# Editing a minibinder against a cupin type-2 domain-containing protein

The target is a cupin type-2 domain-containing protein: MKPINVKEKFKSFKAQWSPHQIAVVDNMQVLLAKLKDEFVWHKHEQEDELFFVQKGTLEMHFRDSIEIVNQGEIIVVPKGVEHCPKTQNGEEVHVLLFEKLDTKHTGNVIDKKTKTHYPKI

The starting binder is: GLSEEEKRILDQLFRWQLPMLQEAYKRGDMSRVEELKEMMYEEYGGSPQELAEYLASRVPGLSYEEAARILERIAEEAAREAEERRNQ

Predicted starting complex, target first:
Amino acid sequence: MKPINVKEKFKSFKAQWSPHQIAVVDNMQVLLAKLKDEFVWHKHEQEDELFFVQKGTLEMHFRDSIEIVNQGEIIVVPKGVEHCPKTQNGEEVHVLLFEKLDTKHTGNVIDKKTKTHYPKI
Amino acid sequence: GLSEEEKRILDQLFRWQLPMLQEAYKRGDMSRVEELKEMMYEEYGGSPQELAEYLASRVPGLSYEEAARILERIAEEAAREAEERRNQ
């Protein structure tokens, strides 16, 4: 096994709002994403979700509060909690996510036609 | 065409961008819809017709024809730019 350099992995993709898998740990995955402006209000009924800010400042909006997550900080959004990640002033924010692997992996079928699942980098 | 399993796999690939596109389309923000379609097309890597089929199946009120028209234009521009870079 080799160490993964997170900063270098961010250089390998440009797409915003497109999580990219860099590792799998048991039944969990480590994703990198670039965020800009705002997402939609949503929740995950079956999984907690950890955000680890690598660059910039993330505004995590909850229905009754706003949490500012600075570079080097984490926030865990528990299952069932509605939230909306936002960024300000057109800044691109880089996050590492830790969450459950999604369901069945059929990459060979999709790999023959299209890119599958979260892109792996 | 895409199978139902392939559509479910695309739901995972686009689980962030699809809800954003659905919300943008619902509120009539067509410039945002176009941006999201472009991002999704670059991630998809397949035919614009397949992606248009997927979007029409997942976005309420979006016709296949509307989805395909924008994606085909984007795909044509991307192909022309790639050819120009290859030829310098």
């Amino acid at each position: 096994m080799k160490p993964i350099n997170v900063k270098e992995k961010f250089k390998s993709f440009k797409a915003q709002w497109s999580p990219h898998q860099i590792a799998v740990v048991d039944n969990m995955q480590v994703l990198l994403a670039k965020l800009k402006d705002e997402f939609v209000w949503h929740k995950h009924e079956q999984e907690d979700e950890l955000f680890f800010v690598q660059k910039g400042t993330l505004e995590m909006h909850f229905r009754d509060s706003i949490e500012i997550v600075n570079q080097g900080e984490i926030i865990v959004v528990p299952k069932g909690v509605e939230h909306c990640p936002k960024t300000q002033n057109g800044e691109e924010v880089h996050v590492l996510l830790f969450e459950k692997l999604d369901t069945k992996h059929t990459g060979n079928v999709i790999d023959k036609k299209t890119k599958t699942h979260y892109p792996k980098i | 065409g895409l199978s139902e399993e392939e559509k479910r796999i695309l739901d995972q690939l686009f689980r962030w961008q699809l809800p954003m596109l659905q919300e943008a389309y619902k509120r009539g923000d067509m410039s945002r819809v176009e941006e999201l379609k472009e991002m999704m097309y670059e991630e998809y890597g397949g035919s614009p017709q397949e992606l248009a089929e997927y979007l029409a199946s997942r976005v309420p009120g979006l016709s296949y024809e509307e989805a395909a028209r924008i994606l085909e234009r984007i795909a044509e521009e991307a192909a022309r730019e790639a050819e120009e870079r290859r030829n310098q």

Every structure and outcome here is computed, so each verdict comes from a prediction and not from an experiment.

## p.Ile9Arg + p.Gln12Gly + p.Glu35Tyr

Binder Ile9 and Gln12 sit in the first helix and Glu35 in the second, with no reliable starting pose to show their contacts. Do these edits make the binder less sticky in the prediction?

No, it becomes far stickier. Binder Tyr35 hydrogen-bonds to target Gln16 and packs against target Trp17, Gly12 grazes target His117 and Tyr118, and Arg9 has no consistent partner. The aromatic ring may help, but the edits share the credit. This becomes the parent sequence, the base for further edits until a design beats it.

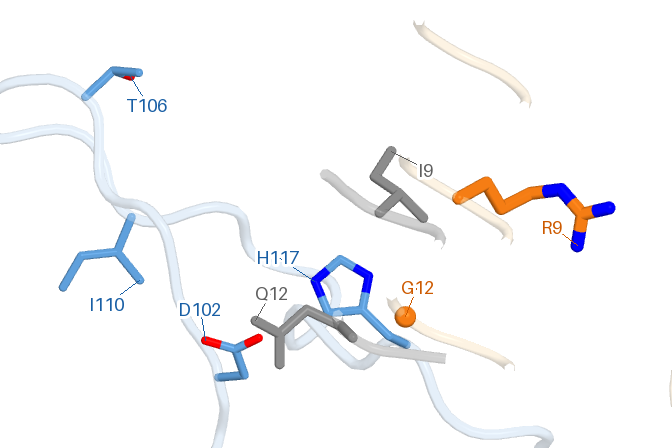
p.Gln12Gly and p.Ile9Arg with target Asp102, Thr106, Ile110 and His117, showing old side chains in gray, new ones in orange and target residues in blue. Only one of the repeated predictions is pictured each time, with dashes for its possible hydrogen bonds; a bond that most other predictions lack is treated as absent in the text.

## p.Trp16Asp + p.Met20Glu + p.Pro60Asp

In the first helix, binder Trp16 contacts target Trp17, Pro19, Ala33, Leu35, Phe39 and Leu97, while Met20 meets target Trp17, Phe39 and Val40. Binder Pro60, in a loop, has no regular partner. Is predicted binding enhanced?

No, it is greatly diminished, with no credible pose. Putting two acids against a hydrophobic patch is the likely cost.

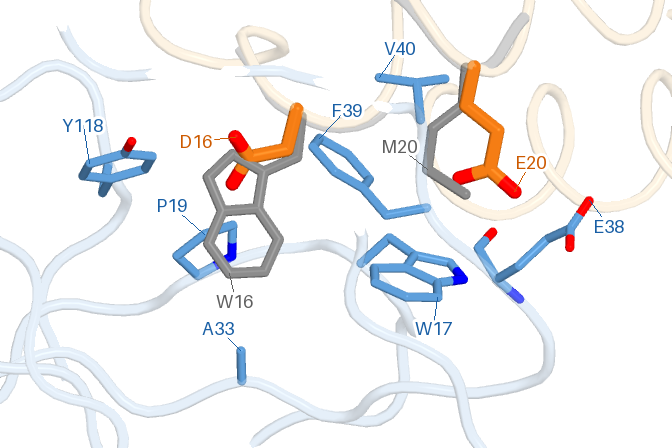
p.Trp16Asp and p.Met20Glu overlaid on the parent's pose, with target Trp17, Pro19 and Phe39.

## p.Arg27Pro

Binder Arg27, in the first helix, only brushes target Glu38. This variant is predicted to bind better than the parent sequence: agree or disagree?

Disagree; it fares far worse and has no dependable pose. So light a contact hardly explains that, but proline lacks the backbone NH that a helix needs and may distort the fold.

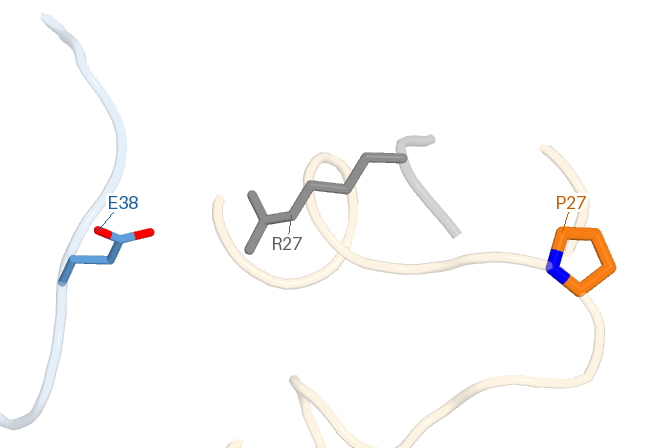
p.Arg27Pro overlaid on the parent's pose, with target Glu38.

## p.Glu42Arg

Binder Glu42, in the second helix, lies against target Lys14 and Ala15 and forms a salt bridge with that lysine. Does arginine improve predicted recognition?

No, recognition worsens. Arg42 holds no lasting contact, probably because reversing the charge turns attraction to the lysine into repulsion.

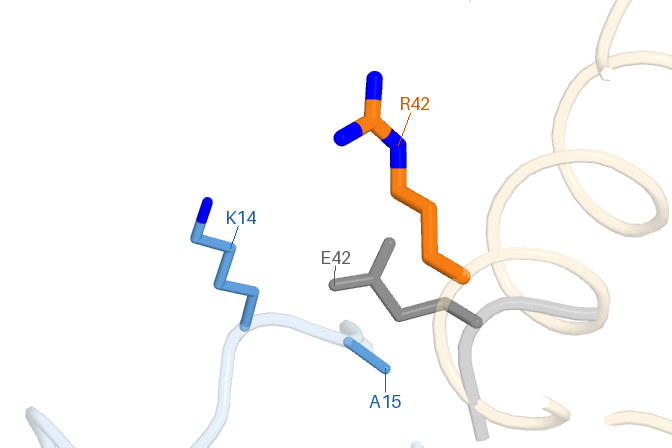
p.Glu42Arg with target Lys14 and Ala15.

## p.Arg15Glu + p.Glu23Arg + p.Glu43Asp

Binder Arg15 packs against target Tyr118 and Asp102, forming a salt bridge with the latter, and Glu23 rests on target Val40. Binder Glu43 contacts target Ala15 and hydrogen-bonds to target Ser18 and His20. Would the trio be a predicted gain or loss?

A large loss, leaving the pose uncertain. Glu15 could repel target Asp102, though either other edit may contribute.

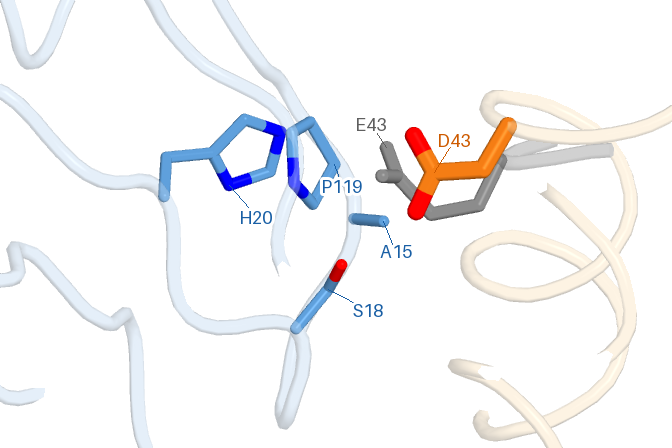
p.Glu43Asp overlaid on the parent's pose, with target Ala15, Ser18 and His20.

## p.Glu43Arg

Here binder Glu43 changes alone, in the second helix beside target Ala15, Ser18 and His20. Is modelled binding tighter or looser with arginine?

Much looser, with no convincing pose. A long, positive side chain may fit poorly against this target loop.

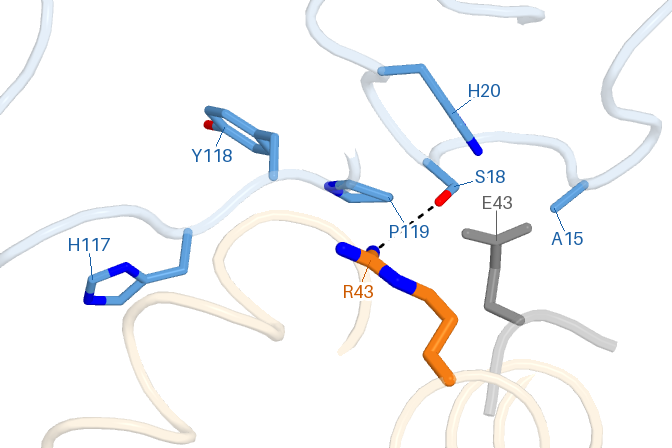
p.Glu43Arg with target Ala15, Ser18 and His20.

## p.Glu43Thr

The same binder glutamate, with its hydrogen bonds to target Ser18 and His20, becomes threonine. Is the binder predicted to be less sticky?

No, far stickier. Thr43 packs against target Ser18 and hydrogen-bonds to it, while the Ala15 and His20 contacts go and binder Arg15 stops packing on target Asp102. Fewer contacts do not explain a gain, but a compact, neutral side chain may keep the serine bond without the cost of burying a charge. This is the new parent sequence.

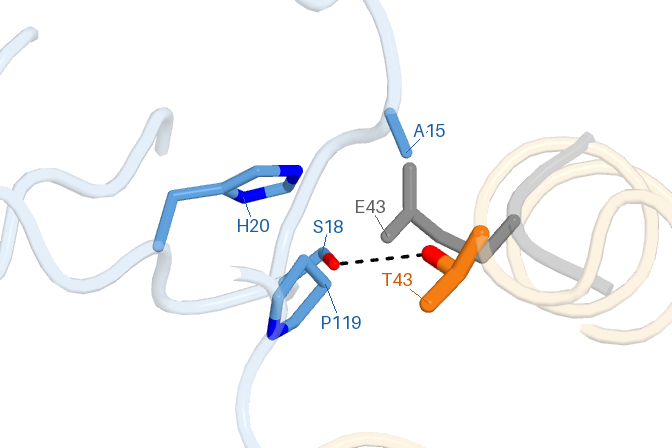
p.Glu43Thr with target Ala15, Ser18 and His20.

## p.Glu23Trp

Binder Glu23, in the first helix, leans on target Val40. Does tryptophan enhance predicted binding?

No, binding is sharply diminished and no reliable pose emerges. A hydrophobic neighbor does not guarantee room, and the ring may be too bulky.

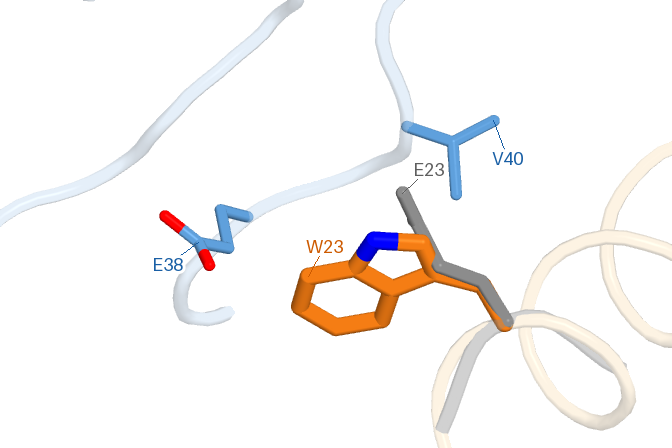
p.Glu23Trp overlaid on the parent's pose, with target Glu38 and Val40.

## p.Trp16Phe + p.Tyr35Leu + p.Met39Asn

Binder Trp16 now contacts target Trp17, Pro19, Ala33, Phe39 and Leu97. In the second helix, Tyr35 engages target Gln16 and Trp17, and Met39 lies on target Ala15 and Gln16. Would you agree that this variant is a better predicted binder?

Disagree; it is far worse. Binder Phe16 keeps the other contacts but misses target Ala33 and Leu97, and Leu35 has no steady partner. Binder Asn39 touches target Ala15 and hydrogen-bonds to the target's Gln16 backbone. Elsewhere, binder Leu13 meets target His117, and Arg15 gains salt bridges to target Glu47 and Glu99. These additions apparently cannot offset the lost aromatic contacts, though no edit is isolated.

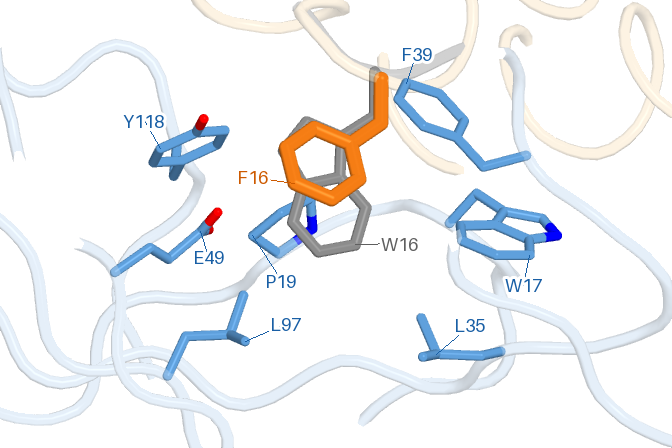
p.Trp16Phe with target Trp17, Pro19, Phe39 and Leu97.

## p.Gln17Ser

Binder Gln17, in the first helix, hydrogen-bonds to the backbone of target Gln16 and packs against target Trp17 and Ser18. Does serine improve modelled recognition?

No, recognition worsens greatly. Binder Ser17 only skims target Trp17. It is polar too, but seems too short to reach the backbone.

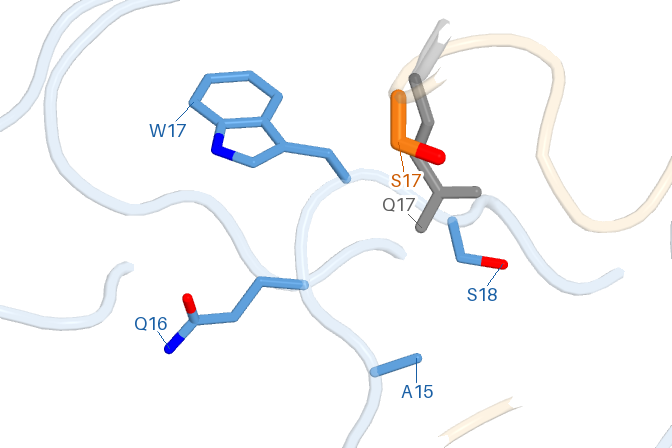
p.Gln17Ser with target Gln16, Trp17 and Ser18.

## p.Glu23Asp

Binder Glu23, resting on target Val40, is shortened by one carbon. Is that a predicted gain or loss?

Neither. Asp23 still meets the valine with the same charge, suggesting that the extra length is dispensable. The parent sequence keeps glutamate.

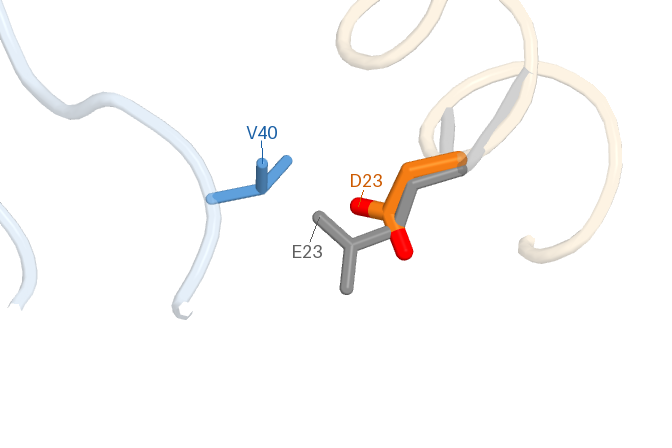
p.Glu23Asp with target Val40.

## p.Arg32Glu

Binder Arg32, in the second helix, hydrogen-bonds to the backbone of target Glu38. Tighter or looser predicted binding with glutamate?

Far looser, without a trustworthy pose. Glutamate cannot donate that hydrogen bond and is probably repelled by target Asp37 and Glu38.

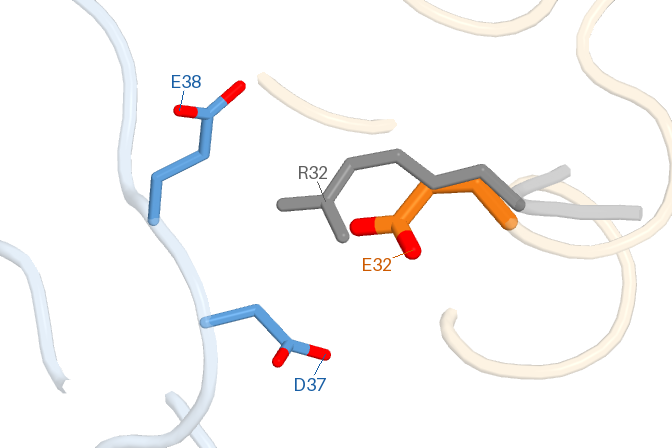
p.Arg32Glu overlaid on the parent's pose, with target Asp37 and Glu38.

## p.Trp16Leu + p.Met39Glu + p.Thr43Ser

Binder Trp16 occupies the hydrophobic patch, Met39 covers target Ala15 and Gln16, and Thr43 bonds to target Ser18. Does the modelled binder become less sticky?

Yes, much less, and its pose is unresolved. A smaller anchor, an added charge and a missing methyl group could each contribute.

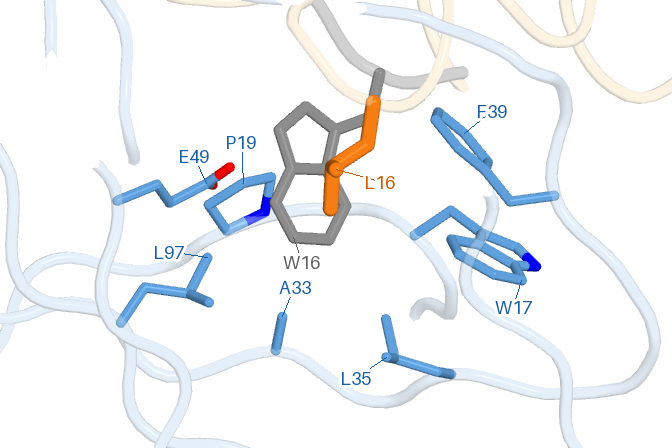
p.Trp16Leu with target Trp17, Pro19, Phe39 and Leu97.

## p.Trp16Val

Now binder Trp16, which reaches from target Trp17 and Pro19 to Ala33, Phe39 and Leu97, changes alone. Is predicted binding enhanced by valine?

No, it is heavily diminished, with no clear pose. Being hydrophobic appears insufficient here: valine is probably too small to span the patch, and it also suits helices less well.

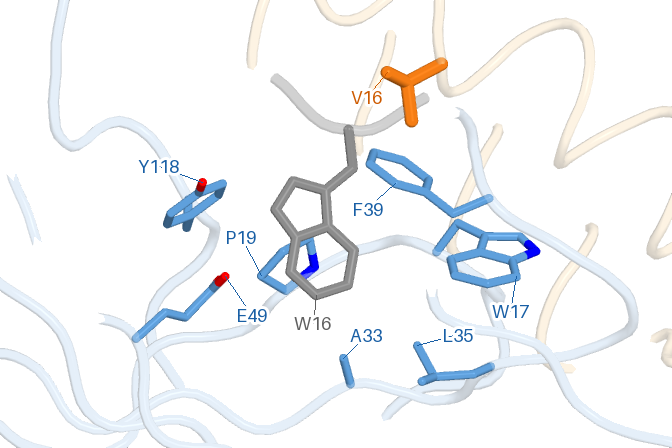
p.Trp16Val overlaid on the parent's pose, with target Trp17, Pro19 and Phe39.

## p.Met39Leu

Binder Met39 lies along target Ala15 and Gln16. Leucine makes a better predicted binder: agree or disagree?

Disagree; it is worse. Leu39 meets target Ser18 instead, and binder Gln17 moves its backbone hydrogen bond from target Gln16 to Trp17. Binder Arg15 and Arg27 gain salt bridges to target Glu47 and Glu38 respectively, but binder Leu13 leaves target Pro19's counterpart near the chain's end, Pro119, and Arg15 leaves target Tyr118. Branched leucine may shift an interface that flexible methionine accommodates.

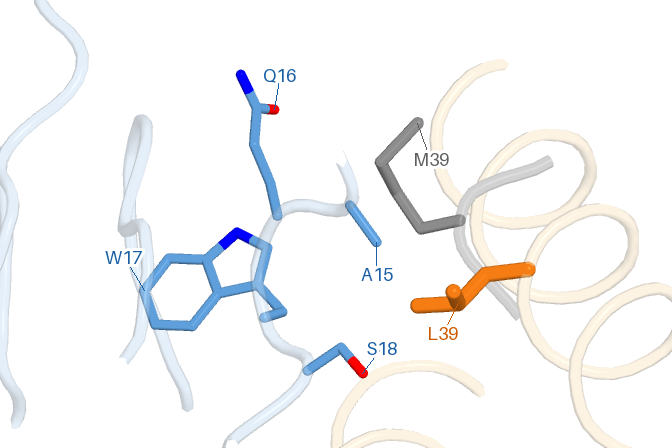
p.Met39Leu with target Ala15, Gln16 and Ser18.

## p.Arg8Leu

Binder Arg8, early in the first helix, makes glancing contact with target Thr114. Does leucine improve predicted recognition?

No, recognition is about the same. Leu8 has no persistent contact, so this position seems peripheral. The parent sequence keeps arginine.

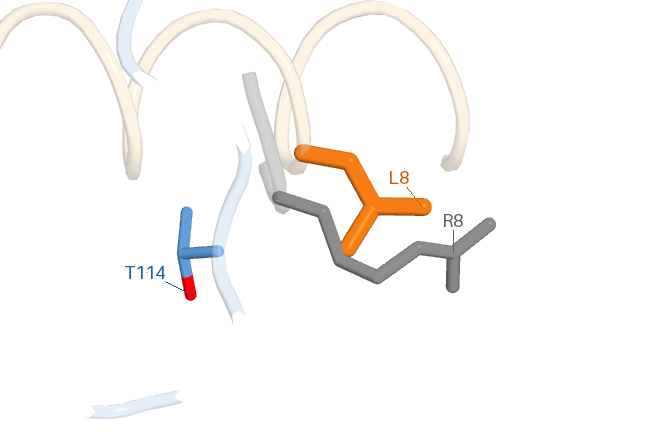
p.Arg8Leu with target Thr114.

## p.Gln17Arg + p.Glu23Phe + p.Glu42Leu

Binder Gln17 engages target Gln16, Trp17 and Ser18, Glu23 touches target Val40, and Glu42 now packs only on target Ala15. Is the combination a predicted gain or loss?

A large loss, with no settled pose. Arginine may disrupt the backbone hydrogen bond and phenylalanine may crowd the valine, but the effects cannot be separated.

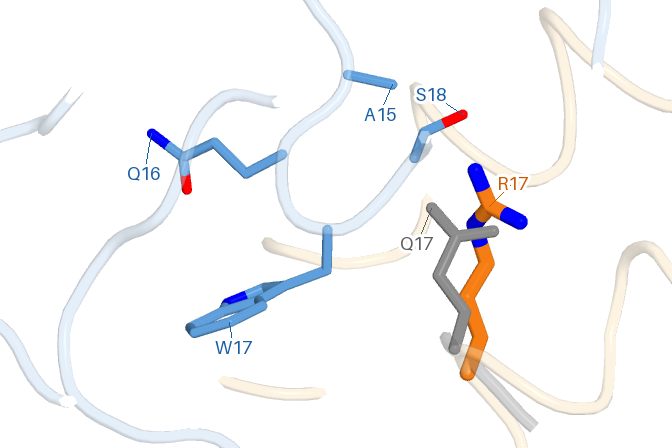
p.Gln17Arg overlaid on the parent's pose, with target Gln16, Trp17 and Ser18.

## p.Trp16Arg + p.Met20Glu + p.Glu42Arg

Binder Trp16 and Met20 both press against target Trp17 and Phe39, while Glu42 sits on target Ala15. Is computed binding tighter or looser?

Much looser, and no credible pose remains. Two charges on the hydrophobic patch are a plausible cause, and p.Glu42Arg has already hurt an earlier parent sequence by itself.

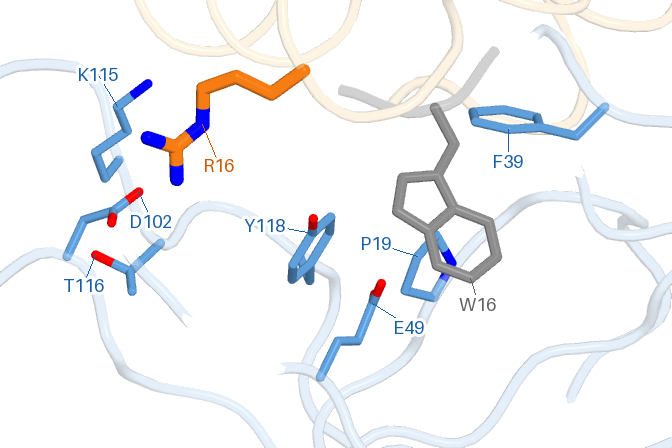
p.Trp16Arg overlaid on the parent's pose, with target Pro19, Phe39 and Glu49.

## What this target wants from a binder

The best design carries p.Ile9Arg + p.Gln12Gly + p.Glu35Tyr + p.Glu43Thr. It is predicted to bind far better than the start, with a confidently modelled interface.

Its sequence is: GLSEEEKRRLDGLFRWQLPMLQEAYKRGDMSRVEYLKEMMYETYGGSPQELAEYLASRVPGLSYEEAARILERIAEEAAREAEERRNQ

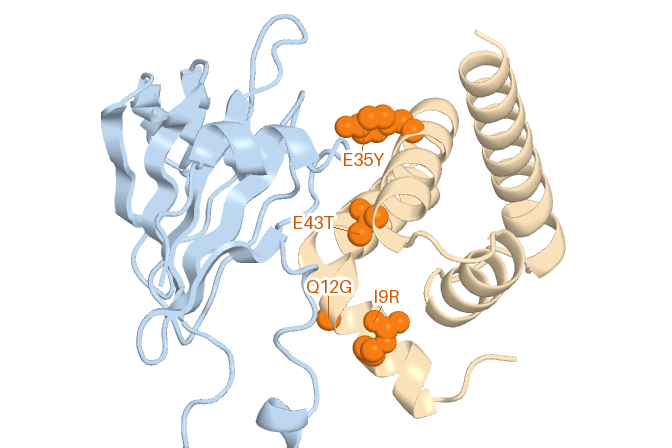
The final complex, with the target pale blue, the binder pale orange and side chains that differ from the start as orange spheres.

The predictions favor a large aromatic anchor at binder position 16, where tryptophan spans target Trp17, Pro19, Ala33, Phe39 and Leu97, with hydrophobic Met20 beside it. Every design replacing that tryptophan fares far worse, although only valine is tested alone.

Along the target loop from Ala15 to Ser18, they favor well-fitted neutral side chains: binder Gln17 to reach the backbone, flexible Met39, and small, hydrogen-bonding Thr43. Binder Tyr35 adds a ring and a hydrogen bond, though it never changes alone.

Around this core, they favor binder Arg32 for the backbone of target Glu38, glutamate over arginine at binder position 42, and either acid at 23. Binder Arg9, Leu13 and Arg15 pack against target His117, Pro119 and Tyr118 respectively, with their individual worth untested, while binder position 8 tolerates leucine.

In the binder, the predictions argue against shrinking the anchor or Gln17, charges on the hydrophobic patch, bulk at 23, proline at 27, charge reversal at 32, 42 or 43, and counting on new salt bridges to make up for lost packing.